Edits to a minibinder against a BFN domain protein from Calditerrivibrio nitroreducens

The target was a BFN domain-containing protein from Calditerrivibrio nitroreducens, possibly represented here by only one domain. Its binding site spanned strands carrying V10, K19, I21, L30 and P32, a loop from D12 to I15, and a helical region running from about K129 to L149.

Target sequence: MRQFKVKCVVKDPFISSYKVILESIDDSTLLPLPVGPFEAEAIFYVLSSLKKPRPMTYDLMTNILRQLGDVTVNRMFIDTFDDGIFTAKLELNHSGNTLIIDCRPSDGIALSLRMNYPIFIDEHVVQRKKCVSKSCLNEHEKALLEQILMDQEVTYL

Starting binder sequence: HKKLNKKQAERALEKLMKMYMQKSELLMKMLMNKLEELIEEAEEEGEEVDEKDYQEIVDFFDDVFTILFMKFQMNFKKIMKMAQ

Folding the sequences together gives this model.
Amino acid sequence: MRQFKVKCVVKDPFISSYKVILESIDDSTLLPLPVGPFEAEAIFYVLSSLKKPRPMTYDLMTNILRQLGDVTVNRMFIDTFDDGIFTAKLELNHSGNTLIIDCRPSDGIALSLRMNYPIFIDEHVVQRKKCVSKSCLNEHEKALLEQILMDQEVTYL
Amino acid sequence: HKKLNKKQAERALEKLMKMYMQKSELLMKMLMNKLEELIEEAEEEGEEVDEKDYQEIVDFFDDVFTILFMKFQMNFKKIMKMAQ
Repeated sequence: MRQFKVKCVVKDPFISSYKVILESIDDSTLLPLPVGPFEAEAIFYVLSSLKKPRPMTYDLMTNILRQLGDVTVNRMFIDTFDDGIFTAKLELNHSGNTLIIDCRPSDGIALSLRMNYPIFIDEHVVQRKKCVSKSCLNEHEKALLEQILMDQEVTYL
Repeated sequence: HKKLNKKQAERALEKLMKMYMQKSELLMKMLMNKLEELIEEAEEEGEEVDEKDYQEIVDFFDDVFTILFMKFQMNFKKIMKMAQ
């Protein structure tokens, strides 16, 4: 299991879709994940420290779980990447028993920012995603892409 | 840490925009070349383009465009902060 944290939410002007970008805590590897507009809004509000006048759905879910004295959320983990789709699970403890609940990554991420549980990705999922990505480019194209994405500060020239 | 005056900030933002546009153009050319290769391979085999392969290429470049735009936004904010 590799741990990731939420870096930001992005709406690409060319694609008109929302992505949440996860960042590996170990090596800063970035992983964009597709999210719907409602989940993106929920994530954005927490990252920006903004509040709505009324609780959002994830705020209500958080409040309910906190009011239950015998439930904790241990983590979210992504355990599958297939046909371009990531599948996640929530790991809960209820009165000493471990429960595993299917969830969309977007929902688990929105809750994680409110409840402060960690996000993990299974190592075989990370390797599967890398394999699919590598199959899209040859070695020359990979080298060119690395130059394009090289993080450069604006120099003082 | 030195601050930028208005003229310095404008020049830095112009350079940033030019770099972003050039990198975006290169990525678009790479995407179009990859899709063209996929189409040519299917035609040579007398087959239709595999929709799964097509979508994997599109999804990969969509992620790359997203990362490039994120980096552009980060650098834009940095320049604006230096100008305040």

The binder was an 84-residue miniprotein that met the target with two helices. All structures and binding effects were computed rather than measured, and they may be mistaken. Each design was made from the best design so far and compared with it, and all edits were to the binder.

Design 1 carried D63->S in helix 2, where the aspartate formed salt bridges with target K19 and K129 and lay against P32. The edit was predicted to impair binding. Serine only grazed P32 and K129, and the salt bridges were gone, as was one between binder K52 and target D83. A short, neutral side chain probably could not replace a carboxylate between lysines.

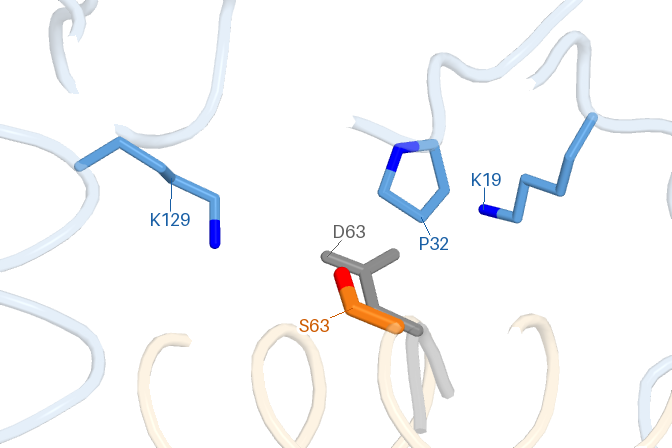
D63->S beside target K19, P32 and K129, with the old side chain in gray, the new one in orange and target residues in blue. In every panel, a dashed line is a polar contact in that particular model; the text follows the consensus of the predictions, so the two can differ.

Design 2 made the edit E36->Q at a helix 1 position with no lasting target contact. Predicted binding was essentially unchanged. Glutamine also stayed clear of the target, so the charge there apparently mattered little. The starting design remained the best so far.

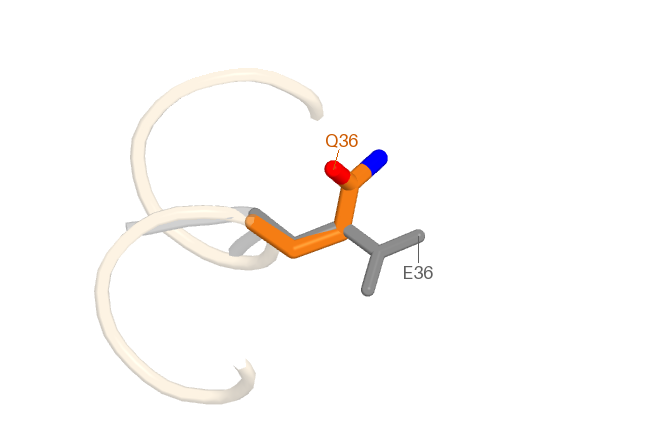
E36->Q, with no target residue near enough to be drawn.

Design 3 combined K15->M + V64->A + I79->L. Of the old residues, only V64 in helix 2 had steady contacts, resting against target L145 and L149. The set was predicted to be harmless but brought no gain, and was not kept. Alanine hardly reached those leucines, and the other new residues stayed off the target. Either the valine contributed little, or a new salt bridge elsewhere, such as binder D53 to target K134, compensated.

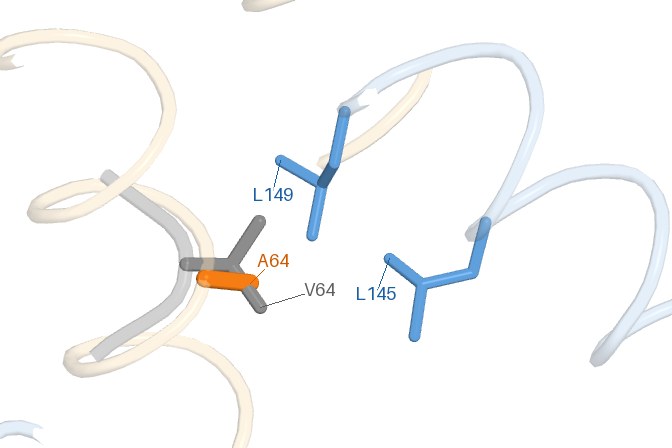
V64->A beside target L145 and L149.

In design 4, K15->R + L27->A + F60->E, the lysine had been free, L27 in helix 1 had touched target I148, and F60 in helix 2 had nestled among target S133, C136, L137 and L145. This was a poorer predicted binder. Arginine hydrogen-bonded to the backbone of target T155 and L157, but alanine nearly lost I148 and glutamate lay against K134 and L137. Lost nonpolar packing was the likely cost, though it could not be assigned to one edit.

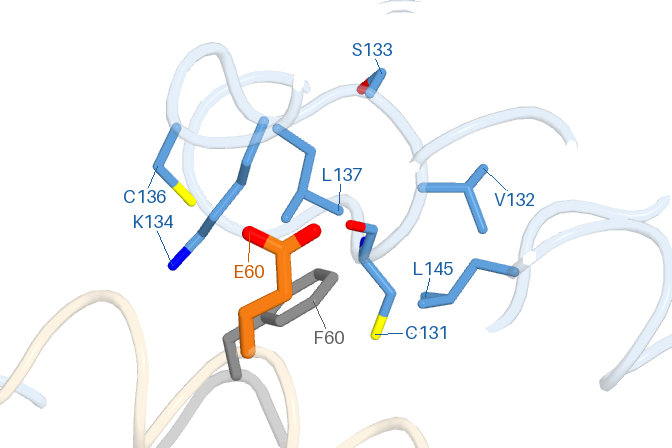
F60->E among target residues including S133, K134, C136, L137 and L145.

Design 5 contained V64->A + M74->E + K77->A, all in helix 2. V64 had contacted target L145 and L149, M74 had brushed target K7, and K77 had no steady partner. It scored about level with the starting design and was set aside. Alanine again drew back from the leucines, while E74 formed a salt bridge with K7 but sat near target D151. Attraction and repulsion may have cancelled.

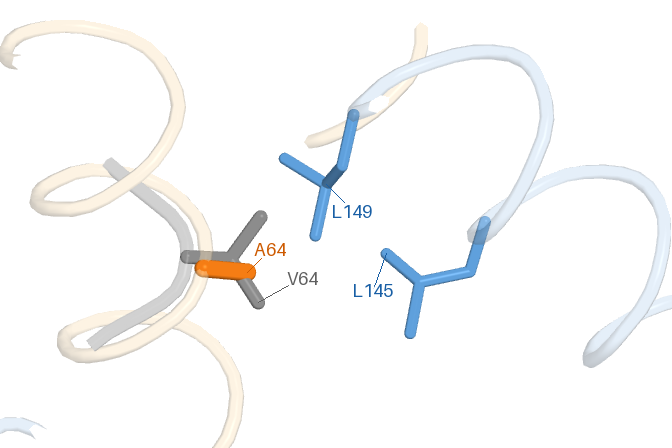
V64->A with target L145 and L149.

Design 6 introduced K15->Q + D62->Q + T66->A. K15 had no stable contact. In helix 2, D62 had touched target I15 and formed a salt bridge with K19, and T66 had lain against target V10 and K19. The combination was predicted to improve binding and became the best design so far. Q15 remained free, Q62 kept I15 without the salt bridge, and A66 kept K19. Binder Y20, M21 and S24 now met target F14. A smaller residue at 66 may have let the helices settle toward that loop, but no edit was tested alone.

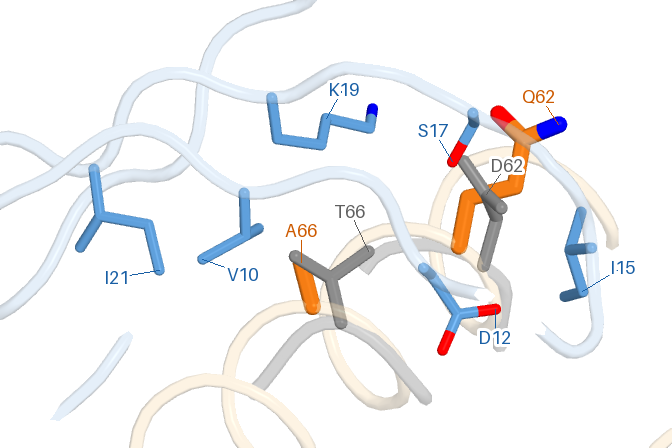
T66->A and D62->Q near target V10, D12, I15, S17, K19 and I21.

Design 7 applied F60->H + F61->Y + V64->W to the face of helix 2 where F60 met target S133, C136, L137 and L145, F61 met L137, and V64 met L145 and L149. It scored below design 6. Histidine moved toward target C131 and V132 and hydrogen-bonded to the backbone of K129 and C131. Tyrosine scarcely reached L137, while tryptophan spread over L137, L145 and L149. The added bulk apparently did not make up for losing the phenyl ring's fit.

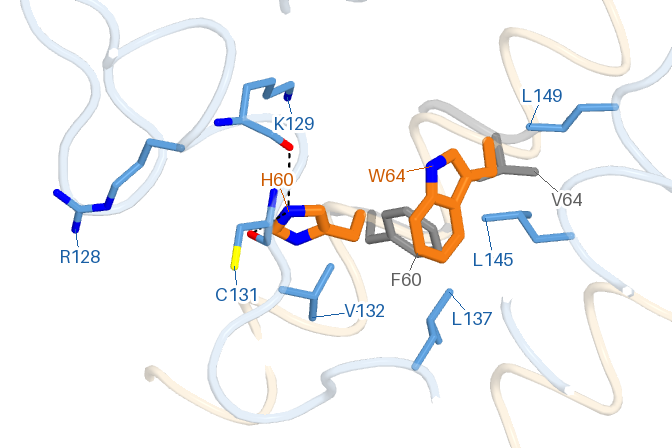
F60->H and V64->W with target K129, C131, V132, L137, L145 and L149.

Design 8 had the single edit F60->Y, adding a hydroxyl to the ring that sat among target S133, C136, L137 and L145. The change was predicted to be harmful. Tyrosine kept both leucines but exchanged S133 and C136 for K130. This suggested a snug, largely nonpolar pocket that accommodated a polar tip poorly.

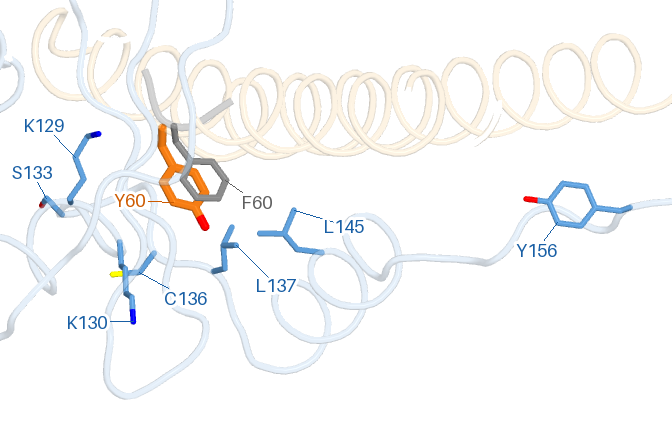
F60->Y with target K130, S133, C136, L137 and L145.

Design 9 made the edit I67->K in helix 2, where isoleucine rested on target P32. It was a much poorer predicted binder. Lysine touched target L30 and P32 without finding a salt bridge, and binder Y20, M21 and S24 all left target F14. Placing a charge in nonpolar surroundings probably carried a large cost and shifted the binder.

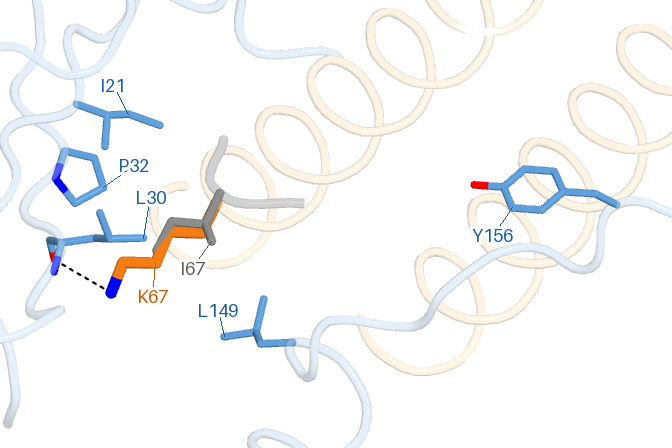
I67->K among target I21, L30, P32, L149 and Y156.

In design 10, E56->L + F61->L + N75->E replaced helix 2 residues that had touched target V132, touched L137 and grazed D151, respectively. Predicted binding hardly moved, and design 6 was retained. L56 reached target C136 as well as V132, whereas L61 and E75 had no steady contacts. The ring at 61 seemed dispensable, unless the gain at 56 masked its loss.

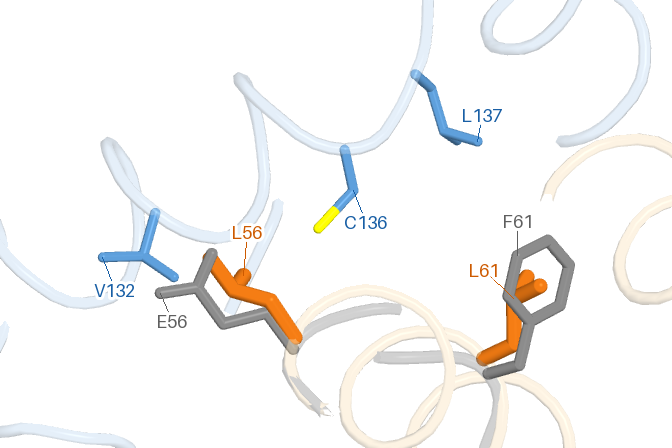
E56->L and F61->L near target V132, C136 and L137.

Design 11 carried K23->W + A66->Q + M74->D. K23 in helix 1 had lain against target I148 and hydrogen-bonded to its backbone, A66 had touched target K19, and M74 had skimmed target K7. The design scored far below design 6. No reliable bound arrangement emerged, so contacts could not explain the result. Crowding by the larger residue at 23 or 66 was one possibility.

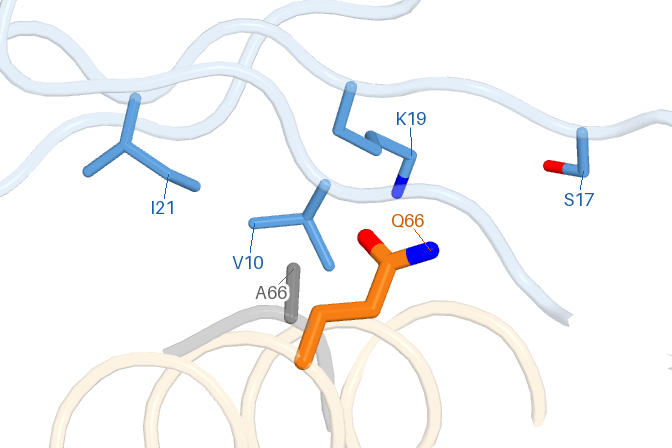
A66->Q with target V10, S17, K19 and I21.

Design 12 joined V64->F + K71->L + N75->R in helix 2. V64 had contacted target L145 and L149, K71 had been just within reach of L149 and D151, and N75 had brushed D151. Together the edits were predicted to impair binding severely. F64 kept the leucines, L71 lay against L149 and D151, and R75 formed a salt bridge with D151 and a hydrogen bond to the backbone of target Q152. However, binder F60 lost target S133, C136 and L145, perhaps displaced by the new ring one helical turn away.

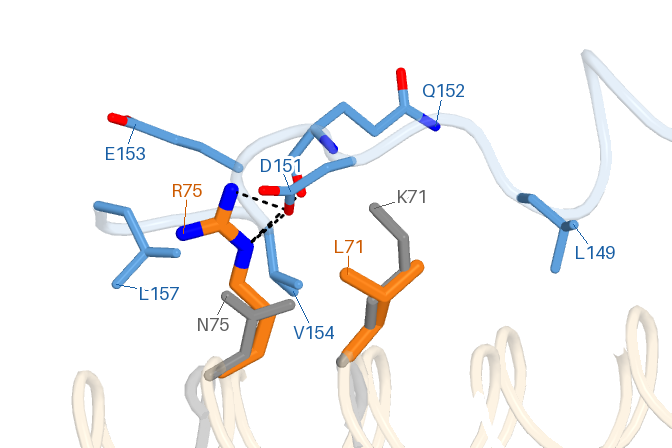
N75->R and K71->L near target L149, D151, Q152, E153 and V154.

Design 13 made one edit in helix 1, S24->R, where serine touched target F14. It was a better predicted binder and replaced design 6 as the best design so far. Arginine kept the F14 contact and added a salt bridge with target D12. Its long side chain could apparently lie along the ring while delivering a charge to the aspartate, outweighing the loop contacts lost by binder Y20 and F65.

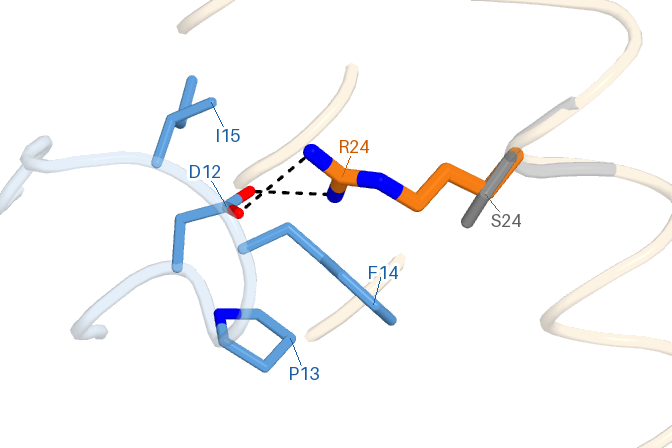
R24 from the S24->R edit beside target D12, P13, F14 and I15.

Design 14 carried Y20->F, removing the hydroxyl from a helix 1 residue that only grazed target P13 and F14. It scored below design 13. Phenylalanine made firmer contact with F14, and nothing else changed appreciably, so the contacts did not account for the decline.

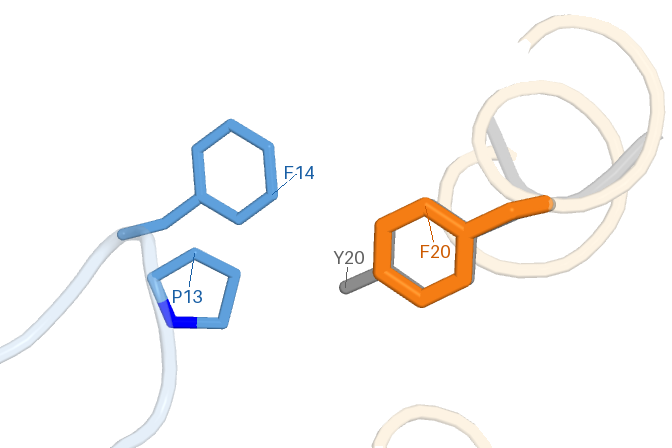
Y20->F beside target P13 and F14.

In design 15, K23->F replaced the lysine that lay against target I148 and hydrogen-bonded to its backbone. The edit was predicted to be harmless, with no clear benefit, and was not carried forward. Phenylalanine kept the I148 contact without the hydrogen bond, and binder L26 gained target L144. Nonpolar packing may have offset the lost bond.

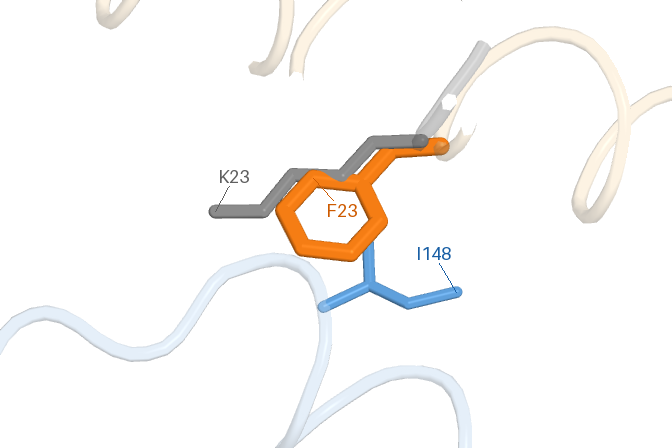
K23->F beside target I148.

Design 16 combined R24->K + F60->R + L68->Q. R24 had engaged target D12 and F14, F60 had filled its pocket by target L137 and L145, and L68 in helix 2 had touched target L149. The set was predicted to be very harmful. K24 held no steady contact, R60 touched only target V132, and Q68 stayed on L149, while binder M21 lost F14. Loosening both the loop and the pocket probably explained the drop, though their shares were unknown.

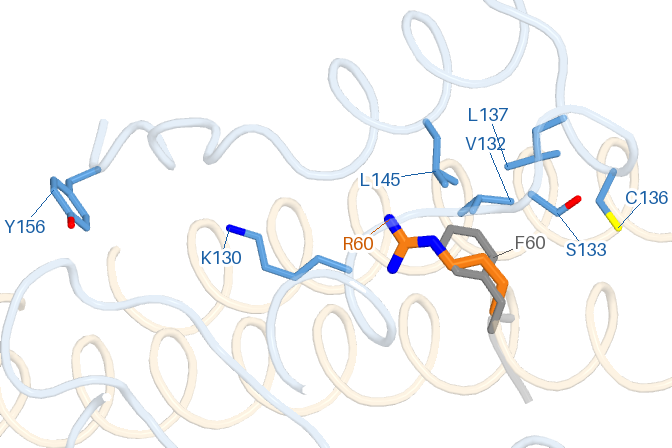
F60->R with target V132, S133, C136, L137 and L145.

Design 17 contained L26->E + V64->Y + K71->R. L26 in helix 1 had touched target I148, V64 had touched L145, and K71 had by now formed a salt bridge with D151 and a contact with V154. It scored far below design 13. E26 remained against I148, Y64 reached L145 and L149, and R71 kept the salt bridge and hydrogen-bonded to the backbone of L149. Binder M21, L27 and F60 lost target F14, I148 and S133, respectively. A charge against isoleucine or renewed crowding at 64 could have been responsible.

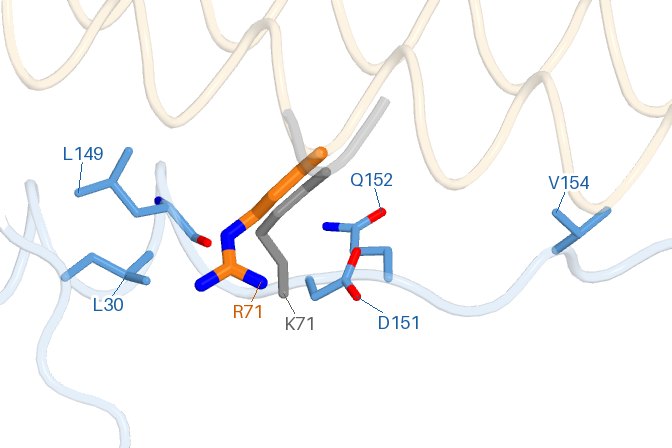
K71->R near target L30, L149, D151, Q152 and V154.

Design 18 applied K34->E + E56->G + Q62->N. K34 in helix 1 had formed a salt bridge with target E141, E56 had touched target V132, and Q62 had touched target I15. This was a far poorer predicted binder. E34 lay against target L137 with its negative charge close to E141, glycine lost V132, and asparagine kept I15. Charge repulsion was a likely contributor, and glycine may also have destabilized helix 2.

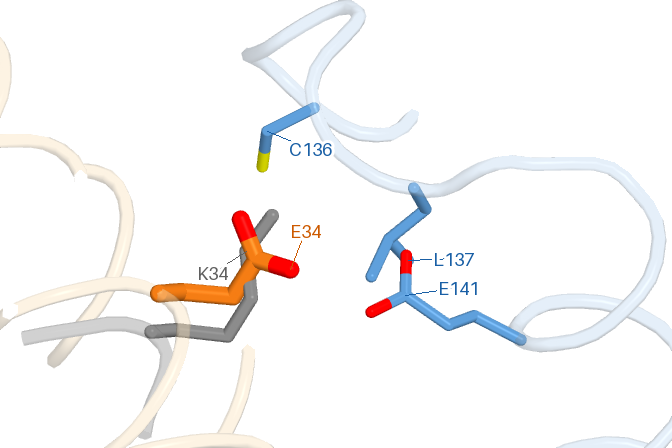
K34->E near target C136, L137 and E141.

Design 13 was the best overall, carrying K15->Q + S24->R + D62->Q + T66->A. It was a far better predicted binder than the starting design, and its interface was modelled with confidence.

Final binder sequence: HKKLNKKQAERALEQLMKMYMQKRELLMKMLMNKLEELIEEAEEEGEEVDEKDYQEIVDFFQDVFAILFMKFQMNFKKIMKMAQ

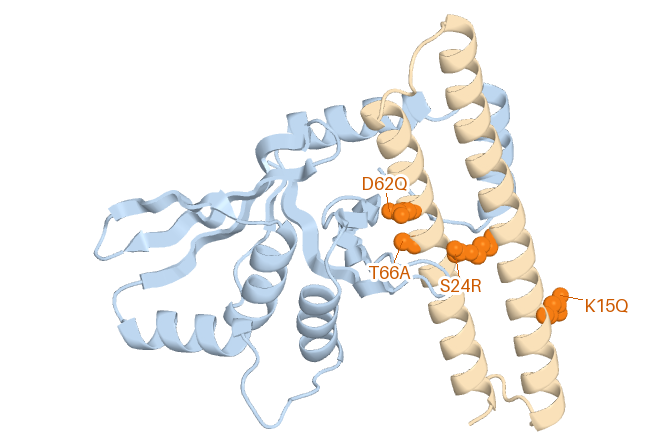
The final complex, with the target in pale blue, the binder in pale orange and side chains that differ from the start as orange spheres.

For this target, the predictions favored a nonpolar center flanked by matched charges. Single edits gave the clearest support for four binder positions: phenylalanine at 60 in the pocket by target C136, L137 and L145, nonpolar isoleucine at 67 against target P32, aspartate at 63 between target K19 and K129, and arginine at 24 across target D12 and F14. Tyrosine was also preferred to phenylalanine at 20, for unclear reasons.

Evidence from combined edits was less certain. It favored keeping binder L26 and L27 against target I148, lysine at 34 opposite target E141, a small nonpolar residue at 64, and glutamine at 62 together with alanine at 66. Binder position 36 tolerated glutamine, and position 23 tolerated phenylalanine.

The predictions argued against polar or charged replacements at 60, a charge at 67 and loss of the acid at 63. More tentatively, they disfavored aromatic bulk at 64 and an acid facing target E141. New salt bridges or hydrogen bonds at the rim did not rescue predicted binding when the central packing was disturbed.